A tryptophan near the end of a helix, with a β-strand running alongside, marked the binding site on the putative basic proline-rich protein from Microthrix. The binder was a nanobody. All structures and binding effects described here were computed, and none was measured.

Target sequence: MAELNVLAARVDLRVGAAGSLKAKRAALRPLLDRLANRKELSVAEIDHQDSWQLACLGLAVVATTPGRCQELMDSAERMVWSRPEIEVLGFTTWWLETD

Starting nanobody: DVQLQASGGGSVQAGGSLRLSCVASQNIFGTHGSGWYRQVPGSQRERVALIGRSFIEYAGSVEGRFTISRDNAKNSIYLQMNNLKPEDSAVYYCRAVDGRSYWGQGTQVTVSS

Co-folded model of the target and the binder:
């Protein structure tokens, strides 16, 4: 009866001063690369791919305990907030159930 | 809907201190990023201090002088501002983020040399 510990997030962002899709993607790339370097974290852009200013990231962490999932997600959130050219519009988390 | 109300601004001489308060209409400050921003007319709003669930960060220009804190029982965050300088003069705004972003009304801080 082992339980799967998965914590997911939706992160809504605005890339300031972007005047093109190319400029938006260039501003996002360092954040995405840093998040993707974490082996315990999965990241994808899940919406607004055609918007010059808006982006939506999906995050997921899997770990052996709920506390470790929360630590990993807190670390990811700190990375998201560390990018001054990116405005955080929303950050929502929830636990995934595996029935 | 969450309402944020900032207060505690005023005028002080350089080297003085002020404490800003921001109260929310419901619990919002304990889960994701919240903080204080400031804006001088004609400039973009800049982040001064950030408090997350398990981390705190400051702008380099205020580190060592400003302290952000949170009291979840009072649905509040605070900014203690010490050793104030004329360049700290601005309108200060509090902010909270969960599924979306909420902003408080500004409170003016004016530091005289």
């Amino acid at each position: 009866m082992a339980e799967l510990n998965v914590l997911a997030a939706r992160v809504d962002l605005r890339v300031g001063a972007a005047g093109s899709l190319k400029a938006k993607r260039a501003a996002l790339r360092p954040l995405l690369d840093r998040l993707a370097n974490r082996k315990e974290l999965s990241v994808a852009e899940i919406d607004h791919q055609d918007s010059w200013q808006l982006a939506c990231l999906g995050l997921a962490v899997v770990a052996t305990t709920p506390g470790r999932c929360q630590e990993l997600m807190d670390s990811a959130e700190r990375m998201v907030w560390s990018r001054p050219e990116i405005e955080v519009l929303g950050f929502t988390t929830w636990w995934l159930e595996t029935d | 809907d969450v309402q944020l109300q900032a207060s505690g601004g005023g005028s002080v001489q350089a080297g003085g201190s002020l404490r800003l308060s921001c109260v929310a209409s419901q619990n919002i400050f304990g889960t994701h990023g919240s903080g204080w921003y400031r804006q001088v007319p004609g400039s973009q709003r800049e982040r001064v201090a950030l408090i997350g669930r398990s981390f705190i960060e400051y702008a380099g220009s205020v580190e060592g002088r400003f302290t952000i804190s949170r009291d979840n029982a009072k649905n509040s965050i605070y900014l203690q501002m010490n050793n104030l300088k004329p360049e700290d003069s601005a309108v200060y705004y509090c902010r909270a983020v969960d599924g979306r972003s909420y902003w408080g009304q500004g409170t003016q801080v004016t530091v005289s040399s």

Numbering is sequential along each chain, not by an antibody scheme, and residues are the binder's unless assigned to the target. At the start, that tryptophan, target W81, lay against framework R47, CDR2 L50 and CDR3 V97. CDR1 and CDR2 met the charged side chains of the helix, while CDR3 hydrogen-bonded to the strand's backbone. Each trial was compared with the working design, the best so far.

Trial 1 made T31S/L50I/G99Y, and predicted affinity rose. In CDR1, serine grazed target E77 as threonine had, and isoleucine preserved leucine's contact with target W81. The new CDR3 tyrosine only skimmed the strand and target D12. Elsewhere, R47 gained a hydrogen bond to the backbone of target I86, and F55 reached target W81. The benefit may have come from a subtle reseating of the interface, though no single edit could be credited. All three were carried forward.

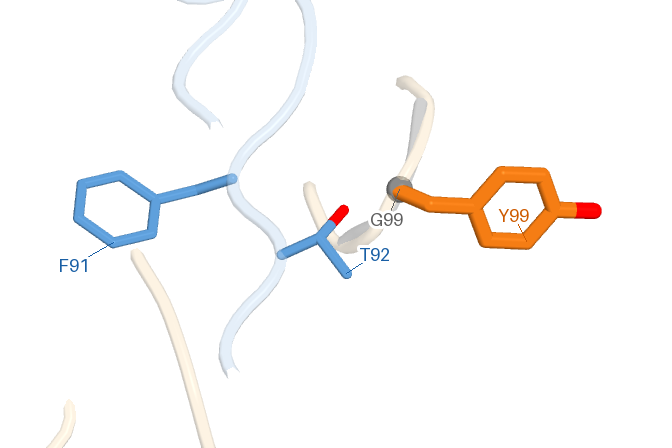
G99Y near target F91 and T92, with the old side chain in gray, the new one in orange and target residues in blue. The close-ups each come from a single predicted structure, whose polar contacts are dashed; the description keeps to bonds found in a majority of the models.

With F55Y/S101F in trial 2, computed binding went down sharply. F55 in CDR2 had rested against target E77, R78 and W81, and S101 in CDR3 had shared a backbone hydrogen bond with target L89. The variant could not be placed reliably, so the effects of the added hydroxyl and the added ring remained unknown.

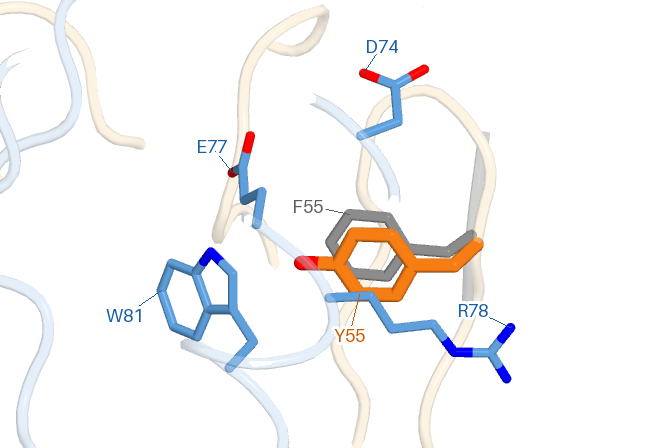
F55Y overlaid on the working design's pose, beside target D74, E77, R78 and W81.

Trial 3, S31T/G33K/E57D, was expected to hurt badly. The backbone of G33 in CDR1 had hydrogen-bonded to target E77, E57 in CDR2 had formed a salt bridge with target R78, and S31 had been peripheral. No dependable complex emerged. Lysine may have crowded the close approach that glycine allowed, and the shorter aspartate may have fallen short of its partner.

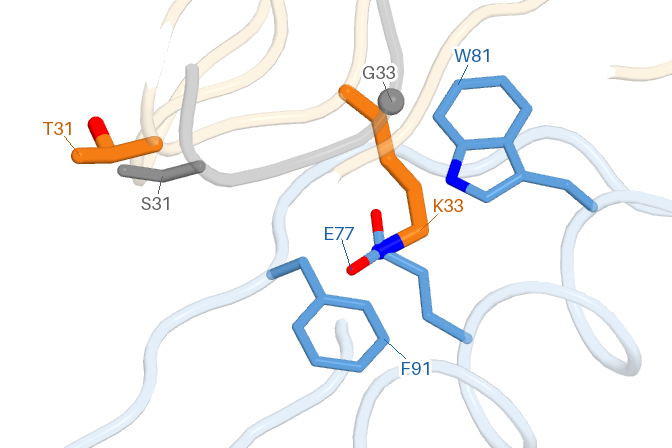
G33K and S31T overlaid on the working design's pose, with target E77, W81 and F91.

Trial 4 introduced G33V/R100L, and predicted affinity fell steeply. Valine exchanged glycine's hydrogen bond for contact with target E77 and W81, while neighboring H32 lost its hydrogen bonds to target E77 and the backbone of target F91. In CDR3, leucine gave up arginine's faint contact with the strand. A branched side chain may have fitted poorly at 33, but the edits were not separated.

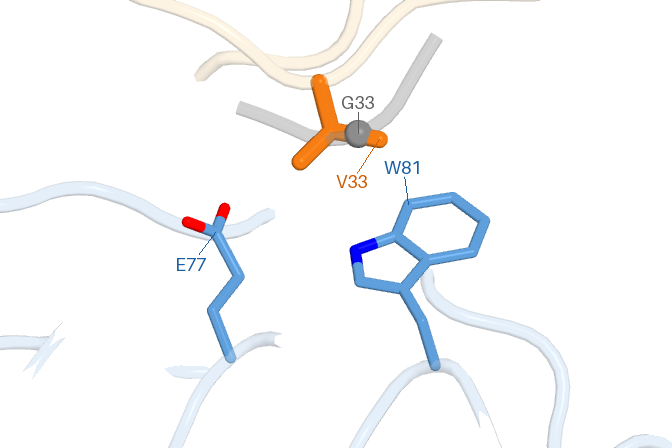
G33V beside target E77 and W81.

For G33Q/D98F in trial 5, the predicted effect was strongly negative. Both original residues had bonded through their backbones, G33 to target E77 and D98, in CDR3, to target F91. Larger side chains could have disturbed those close approaches, although the modelled arrangement was too uncertain to tell.

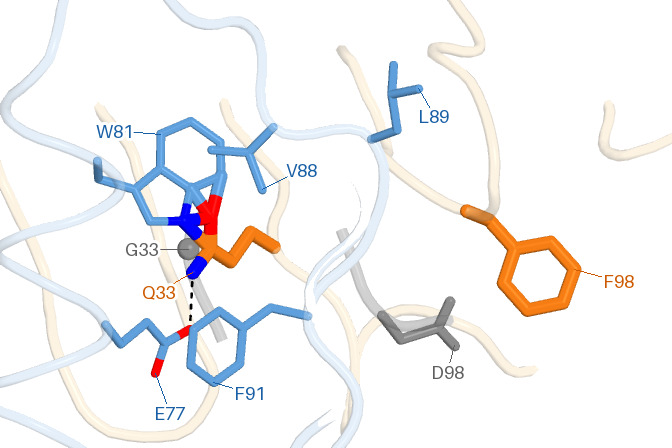
G33Q and D98F with target E77, W81, V88, L89 and F91.

G33H/R100I, in trial 6, greatly decreased predicted affinity and left no trustworthy placement. Since R100 had only brushed target L89 and G90, the likelier cause was a histidine ring in the narrow space between position 33 and the helix.

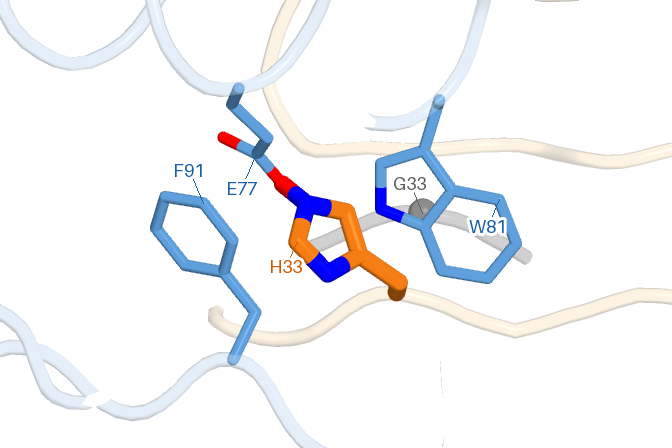
G33H among target E77, W81 and F91.

Trial 7 changed CDR3 with R95Q/R100T, and computed binding went far down. R95 had formed a salt bridge with target E87 and a hydrogen bond to the backbone of target V88. Glutamine, shorter and neutral, held no lasting contact, while position 100 stayed marginal. The loss of R95's charge and reach probably mattered most.

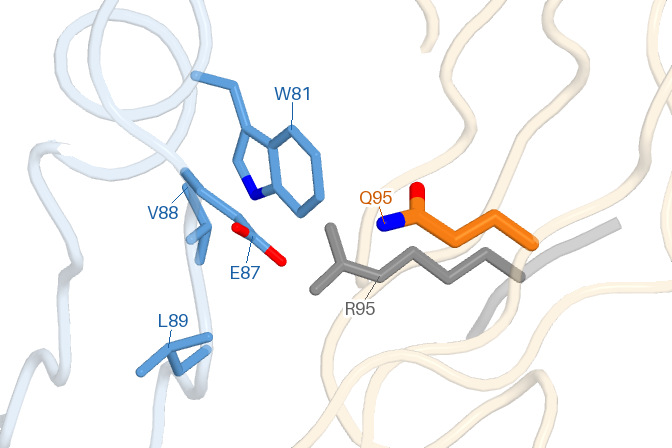
R95Q with target W81, E87, V88 and L89.

In trial 8, H32E/E57T was expected to hurt severely. H32 had lain against target E77, F91 and T93, hydrogen-bonding to the first two. The variant's position was unresolved, but glutamate would plausibly have been repelled by target E77, and threonine could not have kept the salt bridge to target R78.

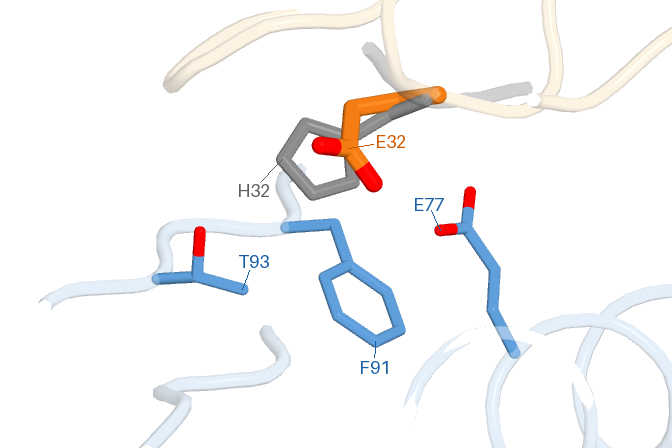
H32E overlaid on the working design's pose, near target E77, F91 and T93.

Trial 9 combined H32N/G33P/D98F, with a large negative predicted effect. The replaced residues had all hydrogen-bonded to target E77 or F91. Proline lacks an amide hydrogen and constrains the backbone, which might have distorted CDR1, but there was no credible complex in which to check this.

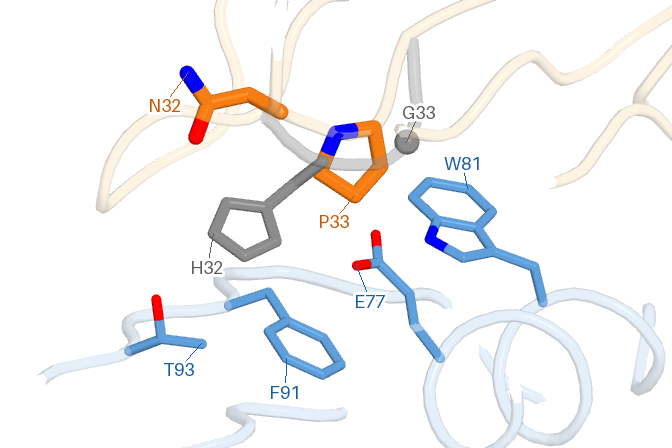
H32N and G33P overlaid on the working design's pose, with target E77, W81, F91 and T93.

After R53Y/F55Y/V97L in trial 10, predicted affinity fell a long way. Y53 stayed against target Q70 and D74, Y55 hydrogen-bonded to target E77 and W81, and L97 extended valine's contacts to target V88 and F91. However, H32 let go of target E77, and R47 lost its bond to target I86. The added bulk may have displaced existing interactions, and removing R53 took a positive charge away from an acidic patch.

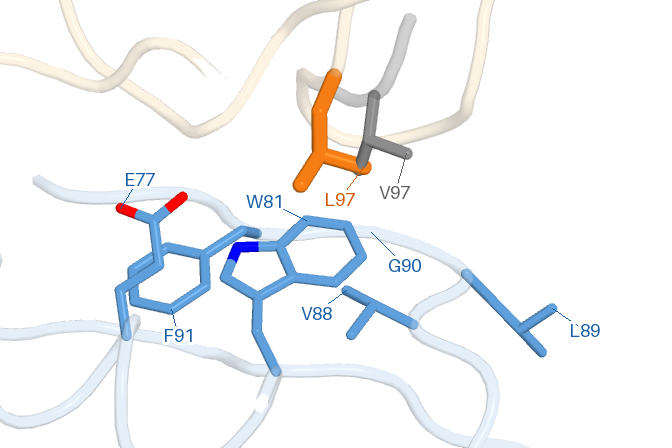
V97L with target E77, W81, V88, L89, G90 and F91.

Trial 11, R53D/Y99G, sent computed binding steeply down. Aspartate put a negative charge in CDR2 close to target D74, where arginine had been complementary. Repulsion was the natural inference, although losing the tyrosine's light contacts along the strand could have contributed.

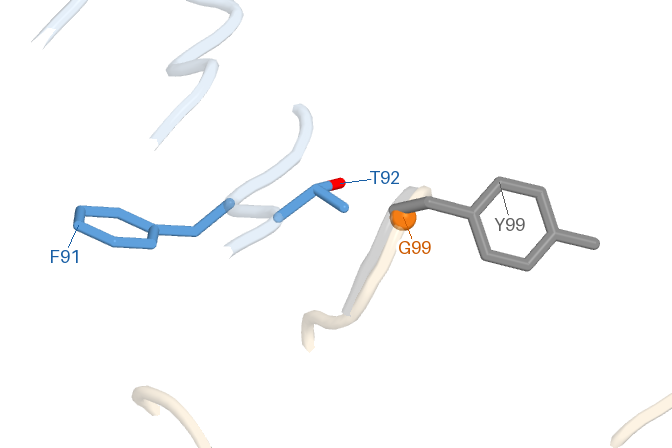
Y99G near target F91 and T92.

Trial 12 made G33A/E57Y, and predicted affinity increased. Alanine gave up the backbone bond to target E77 and settled against target W81. Tyrosine traded the salt bridge with target R78 for contact with target S82 at the helix end, and R47 gained a bond to the backbone of target R83. A methyl group apparently fitted at 33 where larger groups had not. H32 lost the same contacts as in trial 4, suggesting that their loss alone did not explain that earlier fall. Both edits entered the working design.

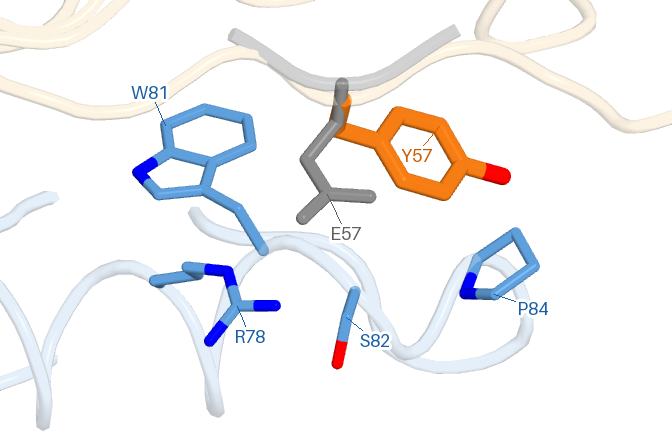
E57Y with target R78, W81, S82 and P84.

The predicted effect of I50V/Y57R, in trial 13, was negative. The smaller valine still met target W81, and arginine kept contact with target S82 while bonding to the backbone of target R78. Y99 gained a backbone bond to target T92, but S54 switched from target D74 to target R78, and R47 lost its bonds to target R83 and I86. The new bonds seemingly did not repay the losses.

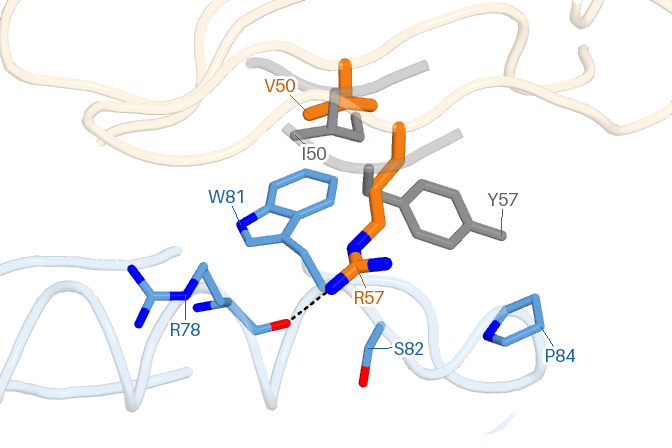
Y57R and I50V with target R78, W81, S82 and P84.

Trial 14, F55N/Y57F/Y99R, was expected to hurt greatly. It removed the ring that covered target E77, R78 and W81, took the hydroxyl off the residue beside target S82, and put a charge at the strand's fringe. The loss of F55's broad nonpolar face was a plausible cause, but no reliable binding geometry was obtained.

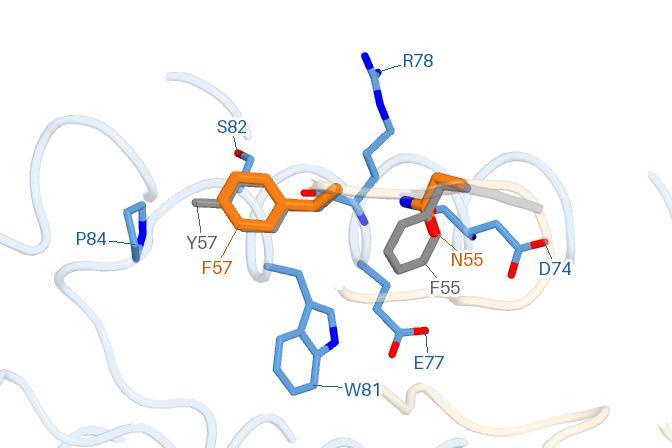
F55N and Y57F overlaid on the working design's pose, with target D74, E77, R78, W81, S82 and P84.

With I50V/F55Y in trial 15, predicted affinity decreased sharply. Valine remained against target W81, and tyrosine kept phenylalanine's contacts while reaching target D74 and hydrogen-bonding to target E77. These contacts did not explain the result. Every variant carrying F55Y had fared much worse, perhaps because burying a hydroxyl cost more than its bonds returned, but the edit was never tested alone.

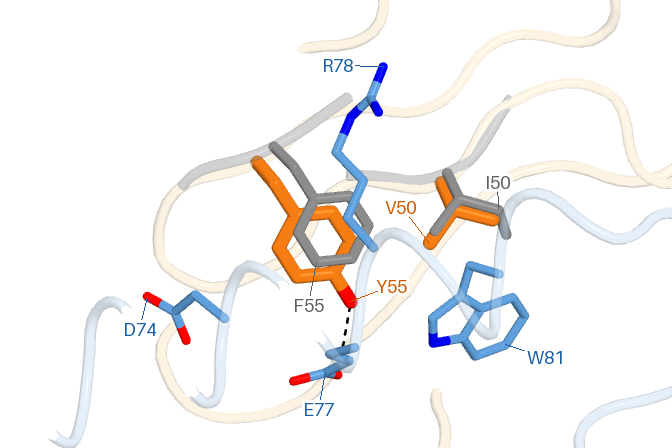
F55Y and I50V with target D74, E77, R78 and W81.

Trial 16 introduced I56K/S101E, and computed binding went up. Position 56 in CDR2 had no persistent contact before or after, and glutamate only grazed target L89, much as serine had. The gains appeared in the framework, where Y37 formed a hydrogen bond and R47 a salt bridge with target E87. The edits therefore seemed to act indirectly, and both were kept.

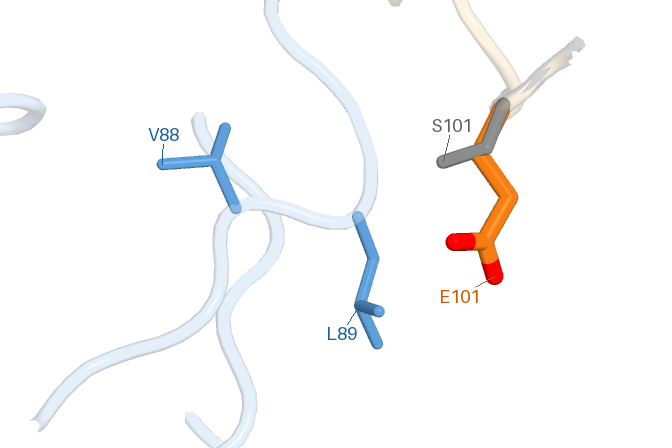
S101E beside target V88 and L89.

In trial 17, Y57F/E101L had a strongly negative predicted effect. Phenylalanine still lay against target S82, and leucine made firmer contact with target L89, but Y37 and R47 both lost their hold on target E87. Extra nonpolar contact was apparently a poor exchange for that polar network, whichever edit disrupted it.

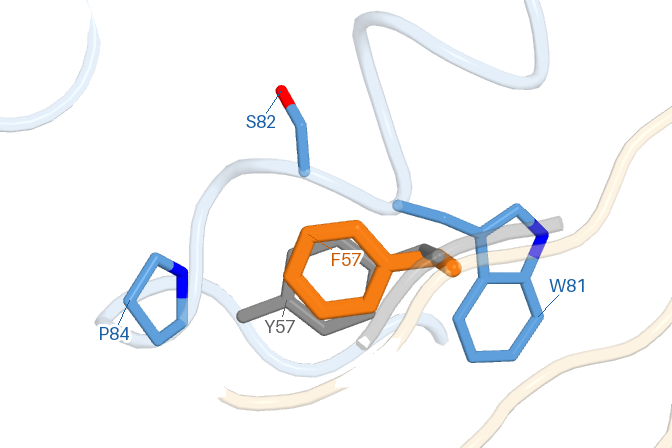
Y57F with target W81, S82 and P84.

The best design overall came from trial 16 and carried T31S/G33A/L50I/I56K/E57Y/G99Y/S101E. Its predicted binding was far better than that of the starting nanobody, and its interface was modelled with confidence.

Final sequence: DVQLQASGGGSVQAGGSLRLSCVASQNIFGSHASGWYRQVPGSQRERVAIIGRSFKYYAGSVEGRFTISRDNAKNSIYLQMNNLKPEDSAVYYCRAVDYREYWGQGTQVTVSS

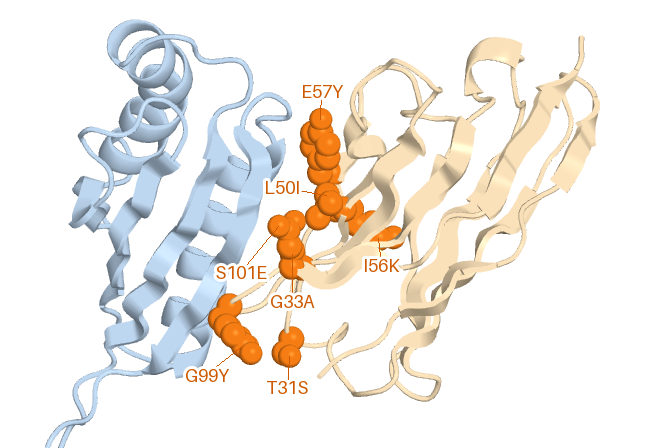
The whole final complex, with the target in pale blue, the binder in pale orange and side chains that differ from the start as orange spheres.

The predictions favored a binder that enclosed target W81 with compact nonpolar side chains at 33, 50 and 97, phenylalanine at 55 and arginine at 47. Around this core, they favored positive charges and hydroxyls facing the target's acids: R47, R95 and Y37 at target E87, and R53 and S54 at target D74. R47, R95 and the main chain of D98 also bonded to the target's backbone. Tyrosine at 57 and glutamate at 101 belonged to the preferred combination, though neither was isolated. The changes to avoid, each seen only alongside other edits, were anything larger than alanine at 33, an acid at 32 or 53, a more polar residue at 55, and substitutions that loosened the network around target E87.